The site on BrxC, a monothiol bacilliredoxin from Bacillus subtilis, posed a problem of mixed chemistry. Nonpolar proline, isoleucine and alanine lay on a helical surface beside glutamine, histidine and glutamate, with serine and threonine in the adjoining loops. A binder had to cover hydrocarbon while compensating any polar groups that it took out of water.

The binder here was a nanobody, and each trial altered the running best. All structures and binding outcomes were computational estimates, and none was measured. Residues are numbered sequentially along each chain, without an antibody numbering scheme.

Target sequence: MAKQLIQSEEEFKRIAEQEGVFVFLKHSTTCPISQAAFHEFDAFANQHEDVPAYYLQVQEARPLSNFIAETYGVKHESPQIFIIQNGEVKWHTSHSQITEAAIEQHLS

Starting nanobody: QVQLVESGGGLVQAGGSLRLSCAASGFTFPPYYMGWYRQAPGKQRELVAAIFGDDDIHYADFVKGRFTISRGNAKNTVYLQMNSLSVEDTAVYYCATVPRDRSGGSYYSYWGQGTQVTVSS

Predicted starting complex, target first:
């Protein structure tokens, strides 16, 4: 399944109701650190098509970005990735620590 | 000290071409990621093209087909070949990199000072 851009709280609420696991990236298109993280995230999504993968663009979706921080009680960072399993944060990290290998490691 | 220095900007007529260069120095290893960004007056900086390693390349949708990013033989230099330029391409062009840390600890991005590209009609 290809990575999917989401931009609203409504879209995220539907996604967050999913059972099982999904990954979610906060991406900033103006930031080279985030472009490097997005590259790693994209590689992950392409190799793991059975894991739903979503992202937002922070400058385009500030209300959604704030909603996520409030919902999970995790300080906002950008770039920032979450693994959500059965409605709970299984793992999160930010910045240069976002790598394909790190996502794979924490998925299982 | 790490530095990125852009060159190759200037004034060009619409339909023309320019080749930008970015020389990286002061890094222990050639940067894995190199990217070109641009900023027009009153607009946010936006990605133009990125290269990871030698040949893993991403272009912004607006430049697909007109611009080509590439690396020099020593891998410390990246180029942006810009063809079929239009007035909408007028901006300051910056190169940027993010050093890779073996342990993943560094959060710094490095930017050059920028080079002006002006496309006249």
């Amino acid at each position: 399944m290809a990575k999917q851009l989401i931009q609203s709280e409504e879209e995220f609420k539907r996604i967050a109701e999913q059972e099982g696991v999904f990954v979610f990236l906060k991406h900033s298109t103006t930031c080279p650190i985030s472009q490097a993280a997005f590259h790693e995230f994209d590689a992950f999504a392409n190799q793991h098509e059975d894991v739903p993968a979503y992202y937002l663009q922070v400058q385009e979706a500030r209300p959604l970005s704030n909603f996520i921080a409030e919902t999970y009680g995790v300080k906002h960072e950008s770039p920032q990735i979450f693994i959500i399993q059965n409605g709970e944060v299984k793992w999160h990290t930010s910045h240069s620590q976002i790598t394909e290998a790190a996502i794979e490691q924490h998925l299982s | 000290q790490v530095q990125l220095v852009e060159s190759g900007g200037g004034l060009v007529q619409a339909g023309g071409s320019l080749r930008l260069s970015c020389a990286a120095s002061g890094f222990t290893f050639p940067p894995y990621y190199m990217g070109w960004y641009r900023q027009a007056p009153g607009k946010q900086r936006e990605l133009v093209a990125a290269i990871f390693g030698d040949d893993d390349i991403h272009y912004a949708d607006f430049v697909k087909g007109r611009f080509t990013i590439s690396r020099g033989n020593a891998k410390n230099t990246v180029y942006l070949q810009m063809n079929s330029l239009s007035v909408e391409d007028t901006a300051v062009y910056y190169c940027a990199t993010v050093p890779r840390d073996r342990s993943g600890g560094s959060y710094y991005s490095y930017w050059g000072q920028g080079t002006q590209v002006t496309v006249s009609s």

At the start, the nanobody's Tyr33, Tyr37, Ala96, Val98, Ser109 and Trp111 gathered around target Pro32. CDR2 met target His39, and CDR3 reached target His95 and Gln97. Below, residues belong to the nanobody unless assigned to the target.

## Trial 1: Positions 99, 106 and 107

Changing Pro99 to Ile, Ser106 to Glu and Tyr107 to Leu, all in CDR3, greatly improved the modelled interface. Tyr107 had rested against target His95 and hydrogen-bonded to target Gln97. Leucine instead lay against target Ile33 and Ser96, and its branched hydrocarbon plausibly suited the isoleucine. Glu106 turned a glancing contact with target Ser96 into a hydrogen bond, while position 99 remained without a steady partner. Elsewhere, Tyr33 gained a hydrogen bond to the backbone of target Pro32. All three changes were carried forward, their separate contributions unknown.

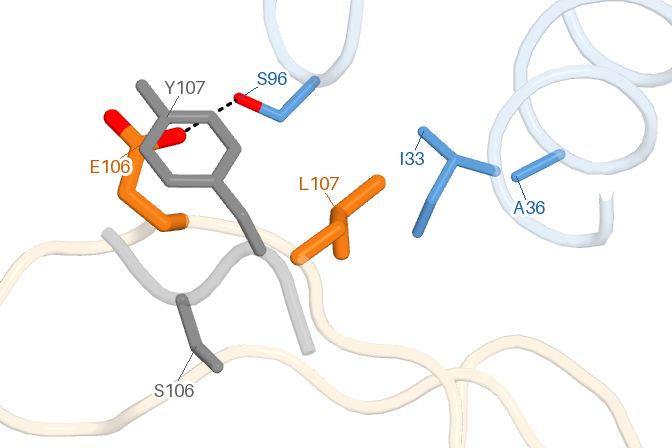
Tyr107 to Leu and Ser106 to Glu beside target Ile33, Ala36 and Ser96, with the old binder laid onto the new pose, old side chains gray, new ones orange and target residues blue. Here and below, any dashes link polar atoms that lie close in one sampled model; the discussion ignores those that don't recur across predictions.

## Trial 2: Positions 52 and 56

The CDR2 changes Phe52 to Leu and Asp56 to His gave a design far inferior by the score. Both positions still touched target His39, but the aspartate's hydrogen bond to it disappeared, as did bonds from Tyr33 and Leu47 to the target backbone. A flat phenyl ring may have suited the histidine better than leucine did. Neither change was kept.

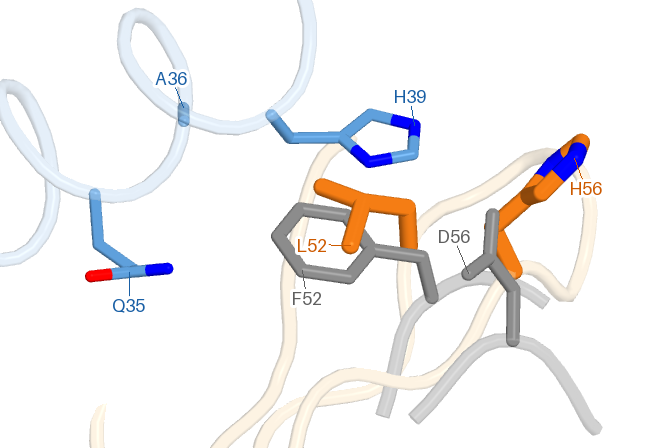
Phe52 to Leu and Asp56 to His, with target Gln35, Ala36 and His39.

## Trial 3: Positions 58, 104 and 108

With His58 to Asp, Gly104 to Thr and Tyr108 to Ser, the modelled interface improved. In CDR2, His58 had only grazed target Gln35 and Phe38, whereas aspartate hydrogen-bonded to that glutamine, whose amide is a natural donor to a carboxylate. In CDR3, position 104 still had no steady contact and position 108 still skimmed target Ile33. Arg100 gained a hydrogen bond to the backbone of target Ser96, although Asp56 lost its bond to target His39. This design became the running best.

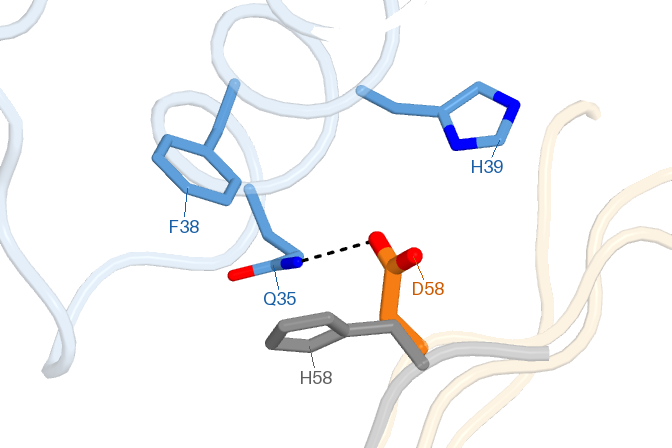
His58 to Asp, with target Gln35, Phe38 and His39.

## Trial 4: Positions 58, 107 and 109

Asp58 to His, Leu107 to Tyr and Ser109 to Ala together proved slightly inferior by the score. Histidine gave up the hydrogen bond to target Gln35. Tyrosine extended to target Ala36, but the bond from its own backbone to target Ser96, present with leucine, was absent. Ala109 preserved contact with target Pro32. The lost polar pairings may have outweighed the extra reach, and the running best stood.

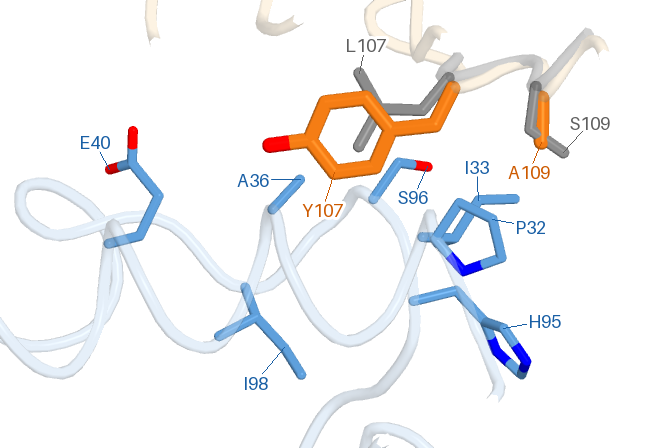
Leu107 to Tyr and Ser109 to Ala amid target residues including Pro32, Ile33, Ala36 and Ser96.

## Trial 5: Positions 33 and 55

Changing Tyr33 to Met in CDR1 and Asp55 to Gly in CDR2 improved the modelled interface slightly. Methionine retained contact with target Pro32 and Gln35, though it gave up target Ala36 and the tyrosine's hydrogen bond. Position 55 had no steady contact in either form, but neighbouring Asp54 gained a hydrogen bond to target His39, which Tyr32 now also touched. A pliable side chain at 33 or a freer backbone at 55 may have let the loops settle. Both changes entered the running best.

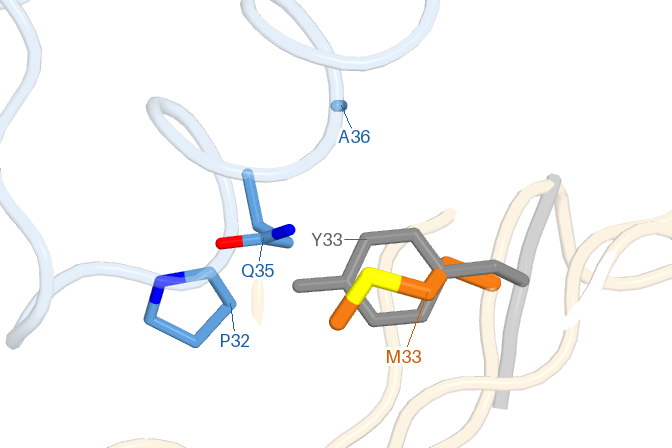
Tyr33 to Met, with target Pro32, Gln35 and Ala36.

## Trial 6: Positions 32, 54 and 108

After Tyr32 to Phe, Asp54 to Gln and Ser108 to Tyr, the modelled interface deteriorated. Tyr32 in CDR1 had spanned target Ala36, His39 and Glu40 and hydrogen-bonded to the glutamate. Phenylalanine, lacking the hydroxyl, retained only the alanine contact. Gln54 lost the bond to target His39, although Asp56 formed one instead, and Tyr108 found no steady partner. Arg100 also lost its bond to the target. A thinner polar network was a likely cause, and the changes were dropped.

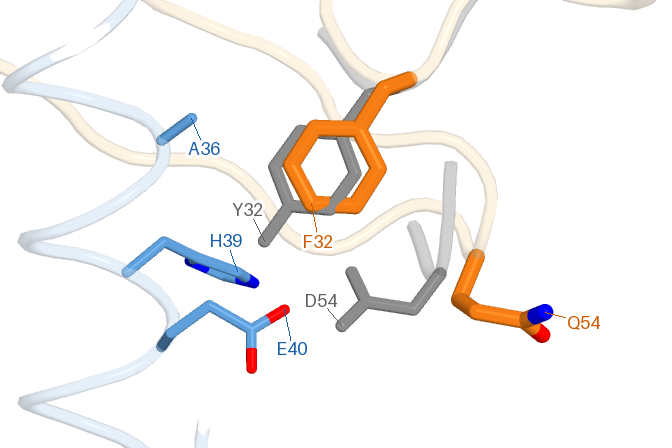
Tyr32 to Phe and Asp54 to Gln, with target Ala36, His39 and Glu40.

## Trial 7: Positions 99, 100 and 103

Ile99 to Thr, Arg100 to Lys and Ser103 to Arg left the design essentially level by the score. CDR3 positions 99 and 103 had no lasting target contact before or after. Lysine did not reproduce the arginine's hydrogen bond to the backbone of target Ser96, which suggested that this bond contributed little. The running best was retained.

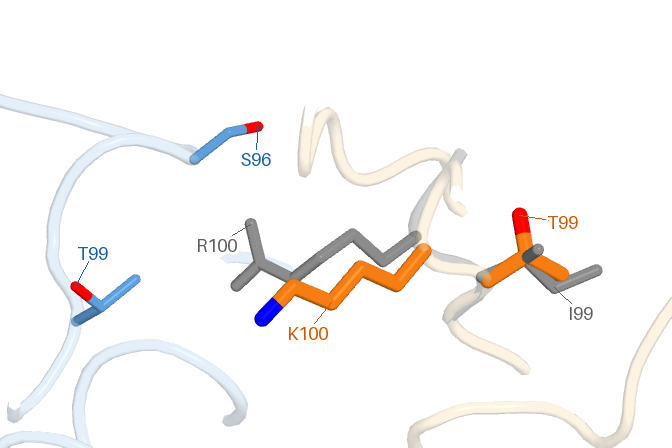
Arg100 to Lys and Ile99 to Thr, with the target's Ser96 and Thr99.

## Trial 8: Positions 53, 106 and 107

The combination of Gly53 to Ile, Glu106 to Ala and Leu107 to Val was inferior by the score. Ile53 added bulk to CDR2 without engaging the target, and Ala106 lost what had become a faint contact with target Ser96. Valine still met target Ile33 and Ser96, but its backbone no longer bonded to the serine. The shorter side chain may have seated CDR3 less well. None of the changes was kept.

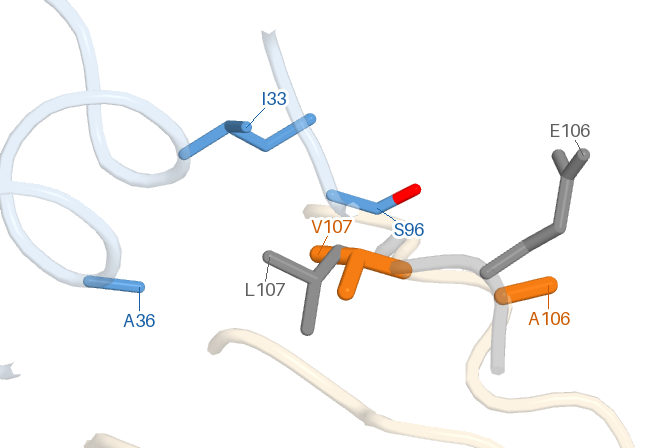
Leu107 to Val and Glu106 to Ala, with target Ile33, Ala36 and Ser96.

## Trial 9: Positions 54, 96 and 107

With Asp54 to Trp, Ala96 to Val and Leu107 to Ile, the modelled interface deteriorated. Tryptophan merely brushed target His39 and Glu40, forfeiting the aspartate's hydrogen bond, and Tyr32 lost its packing against both. Ile107 kept leucine's neighbours but not its backbone bond, perhaps because branching next to the backbone restricts conformation. Val96 fitted more closely against target Pro32, and Tyr37 bonded to the backbone of target Cys31, but these gains evidently did not compensate. The variant was set aside.

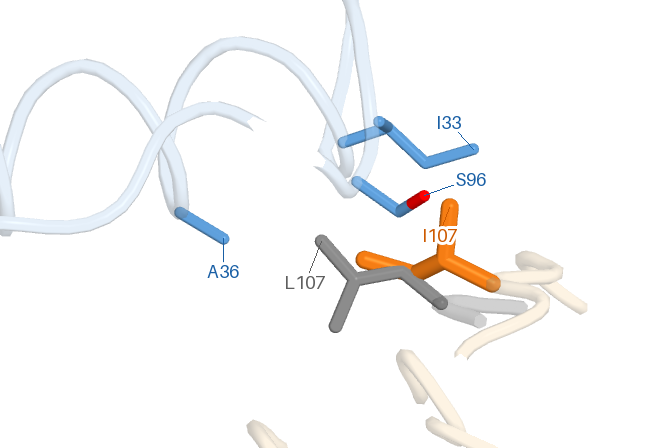
Leu107 to Ile, with target Ile33, Ala36 and Ser96.

## Trial 10: Positions 56 and 107

Asp56 to Thr and Leu107 to Phe yielded a design inferior by the score. Threonine remained against target His39. The phenyl ring reached target Ala36 and Glu40, but contact with target Ile33 and the backbone bond to target Ser96 were lost. Arg100 traded its bond to that serine for a salt bridge with target Glu40. Exposed ion pairs often yield little net benefit, which may have applied here. The running best was unchanged.

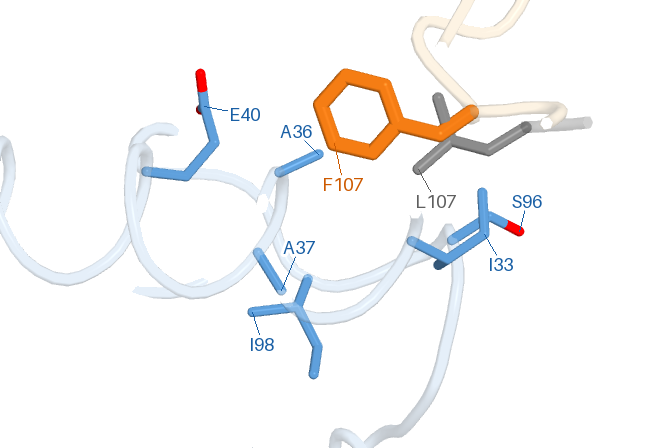
Leu107 to Phe amid target residues including Ile33, Ala36, Glu40 and Ser96.

## Trial 11: Positions 52, 107 and 108

On changing Phe52 to Asn, Leu107 to Ser and Ser108 to Tyr, the modelled interface deteriorated sharply. Asparagine touched and hydrogen-bonded to target His39, but Tyr32, Asp54 and Asp56 lost their interactions with that histidine. Ser107 scarcely reached target Ile33 and Ser96, and Tyr108 only skimmed the isoleucine. Replacing two sizeable hydrophobic groups with small polar ones probably sacrificed more burial than a hydrogen bond could repay. The changes were discarded.

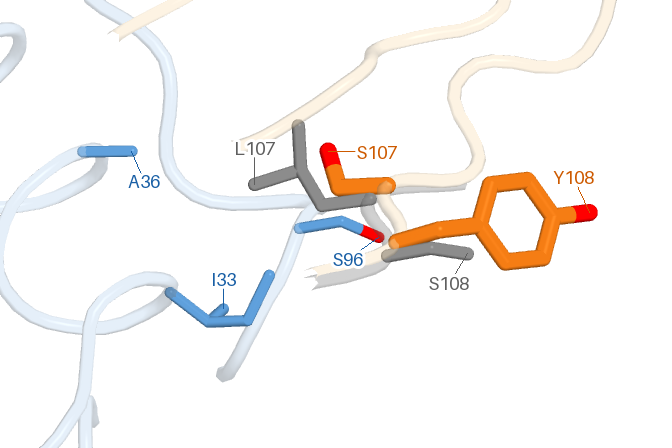
Leu107 to Ser and Ser108 to Tyr, with target Ile33, Ala36 and Ser96.

## Trial 12: Positions 100, 107 and 109

A CDR3 carrying Arg100 to Lys, Leu107 to Phe and Ser109 to Ala was inferior by the score. This time phenylalanine stayed against target Ile33 and Ser96, while alanine preserved the contacts with target Pro32 and Ile33. Positions 100 and 107 both lost their hydrogen bonds to target Ser96. Since Lys100 had been tolerated in trial 7, the other changes were the likelier causes. None was carried forward.

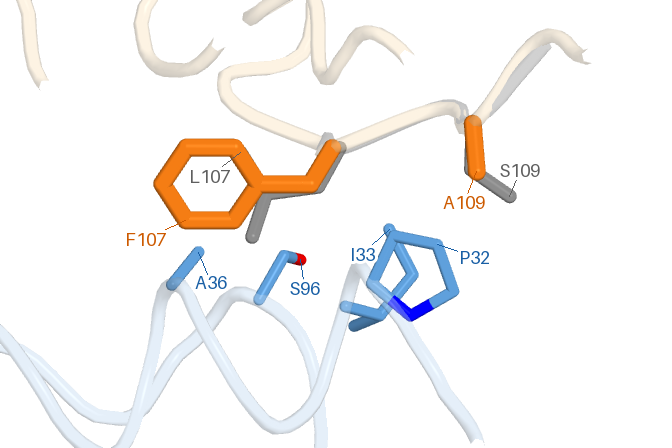
Leu107 to Phe and Ser109 to Ala, with target Pro32, Ile33, Ala36 and Ser96.

## Trial 13: Positions 33, 52 and 105

Met33 to Tyr, Phe52 to Glu and Gly105 to Thr made the design far inferior by the score. Previously, Met33 had covered target Pro32 and Gln35, Phe52 had met target His39, and Gly105 had grazed target Ser96. The variant could not be placed reliably on the target, so no new contacts could explain the result. Tyr33 had served in earlier designs, leaving the charge at 52 or the loss of glycine's flexibility as tentative causes. The running best stood.

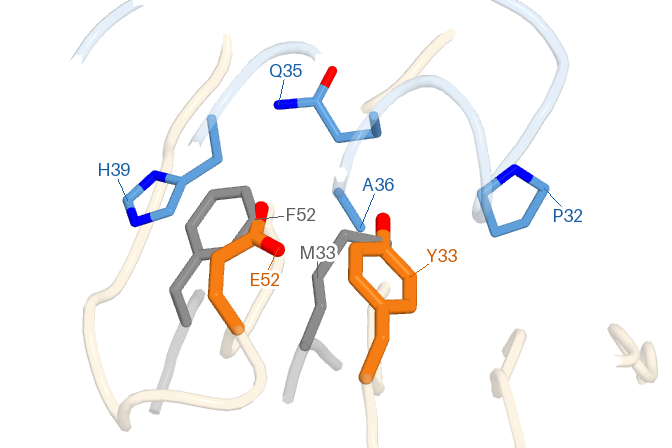
Met33 to Tyr and Phe52 to Glu, with target Pro32, Gln35, Ala36 and His39.

## Trial 14: Positions 33 and 56

Following Met33 to Asn and Asp56 to Ser, the modelled interface deteriorated. Close contacts became marginal at both positions, with target Pro32 and Gln35 at 33 and with target His39 at 56. Leu47 also lost its contact with target Gln35. A short polar amide was probably a poor substitute for methionine over the proline's hydrocarbon ring. Neither change was retained.

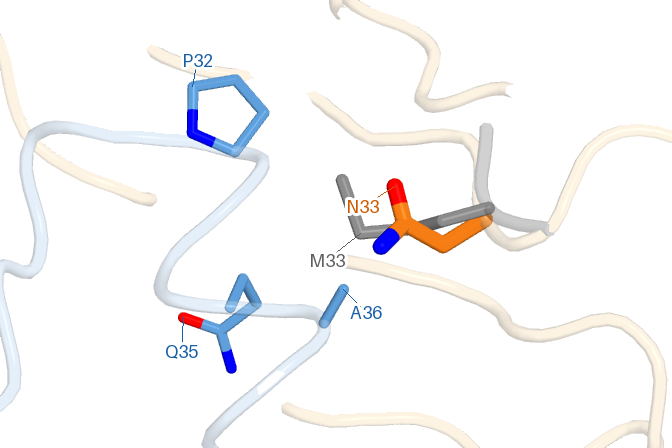
Met33 to Asn, with target Pro32, Gln35 and Ala36.

## Trial 15: Positions 56, 107 and 109

The variant with Asp56 to Ile, Leu107 to Phe and Ser109 to Gly was inferior by the score. Ile56 maintained contact with target His39. Phe107 made a backbone-to-backbone bond with target Ser96 and reached the target's Ala36, Glu40 and Thr99, but left target Ile33. Glycine lost target Pro32 and only brushed target Ile33. Poorer coverage of this nonpolar patch may explain why a bond to the serine was not enough. The changes were dropped.

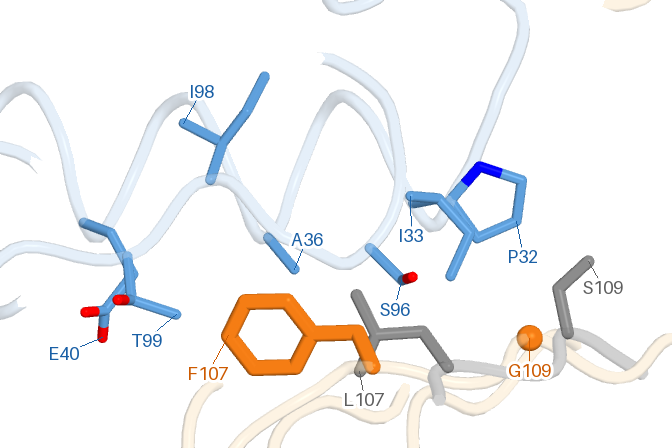
Leu107 to Phe and Ser109 to Gly amid target residues including Pro32, Ile33, Ala36, Glu40 and Ser96.

## Trial 16: Positions 98 and 107

With Val98 to Ile and Leu107 to Val, the modelled interface deteriorated markedly. Ile98 kept target Pro32 and added target Ile33, while Val107 again retained its neighbours without the backbone bond to target Ser96. Tyr32 lost its packing against target His39 and Glu40, as did Ser109 against target Pro32. Moving a methylene group between CDR3 positions may have disturbed the wider fit, though the contacts did not fully explain so large a decline. The variant was not kept.

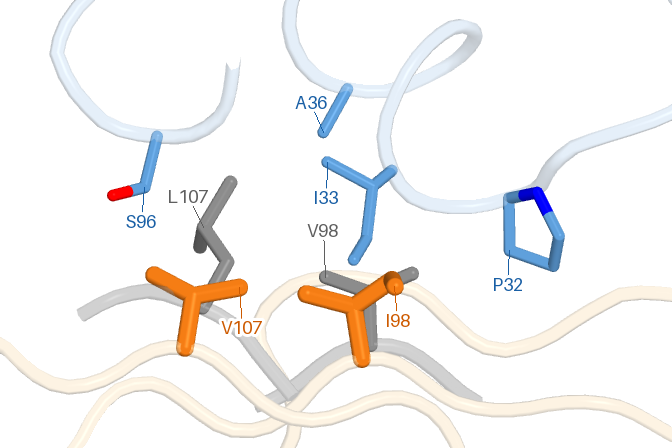
Leu107 to Val and Val98 to Ile, with target Pro32, Ile33, Ala36 and Ser96.

## Trial 17: Positions 101, 107 and 109

Asp101 to Gly, Leu107 to Tyr and Ser109 to Ala were jointly inferior by the score. Position 101 had no steady contact either way, and Ala109 preserved the serine's contacts. Tyrosine kept leucine's interactions, including the backbone bond, and added target Ala36. Elsewhere, Tyr32 no longer lay against target Glu40, and Arg100 lost its bond to target Ser96. These modest shifts left the cause unclear, and the running best remained in place.

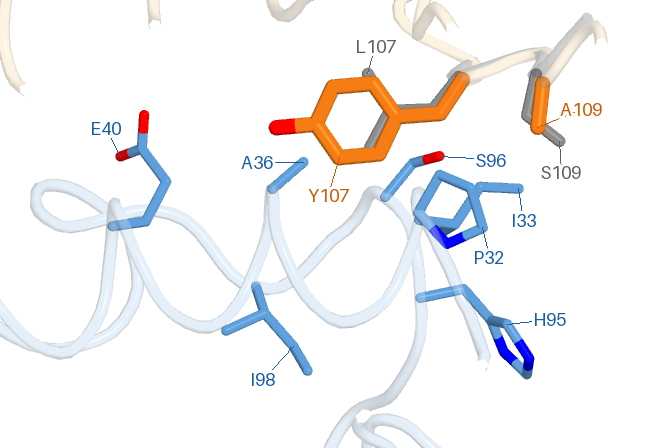
Leu107 to Tyr and Ser109 to Ala amid target residues including Pro32, Ile33, Ala36, Glu40 and Ser96.

## What the predictions favored

The overall best was the design from trial 5, which combined the changes of trials 1, 3 and 5. It was far superior to the start by the score, and its interface was predicted with confidence.

Final nanobody: QVQLVESGGGLVQAGGSLRLSCAASGFTFPPYMMGWYRQAPGKQRELVAAIFGDGDIDYADFVKGRFTISRGNAKNTVYLQMNSLSVEDTAVYYCATVIRDRSTGELSSYWGQGTQVTVSS

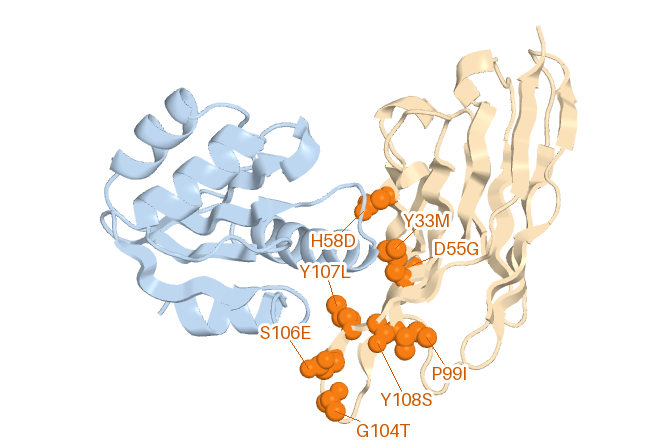
The whole final complex, with the target pale blue, the binder pale orange and side chains that differ from the start as orange spheres.

Every trial combined changes, so preferences at single positions remained inferences. The predictions favored a close, largely nonpolar enclosure of target Pro32, supplied by Met33, Tyr37, Val98, Ser109 and Trp111. They favored leucine at 107, lying against target Ile33 with its backbone bonded to target Ser96, and an aromatic phenylalanine at 52 against target His39. Around these, they favored matched hydrogen-bonding groups: Tyr32 for target Glu40, Asp54 for target His39 and Asp58 for target Gln35. Positions 99, 100 and 103 appeared more permissive.

The changes to avoid, by these predictions, began with replacing Phe52, since designs bearing leucine, asparagine or glutamate there were all far inferior. Smaller, beta-branched or aromatic residues at 107 also accompanied declines, as did a short polar residue at 33 and removal of the matched polar groups. Reaching additional target residues seldom made up for loosening the fit around the target's Pro32, Ile33 and His39.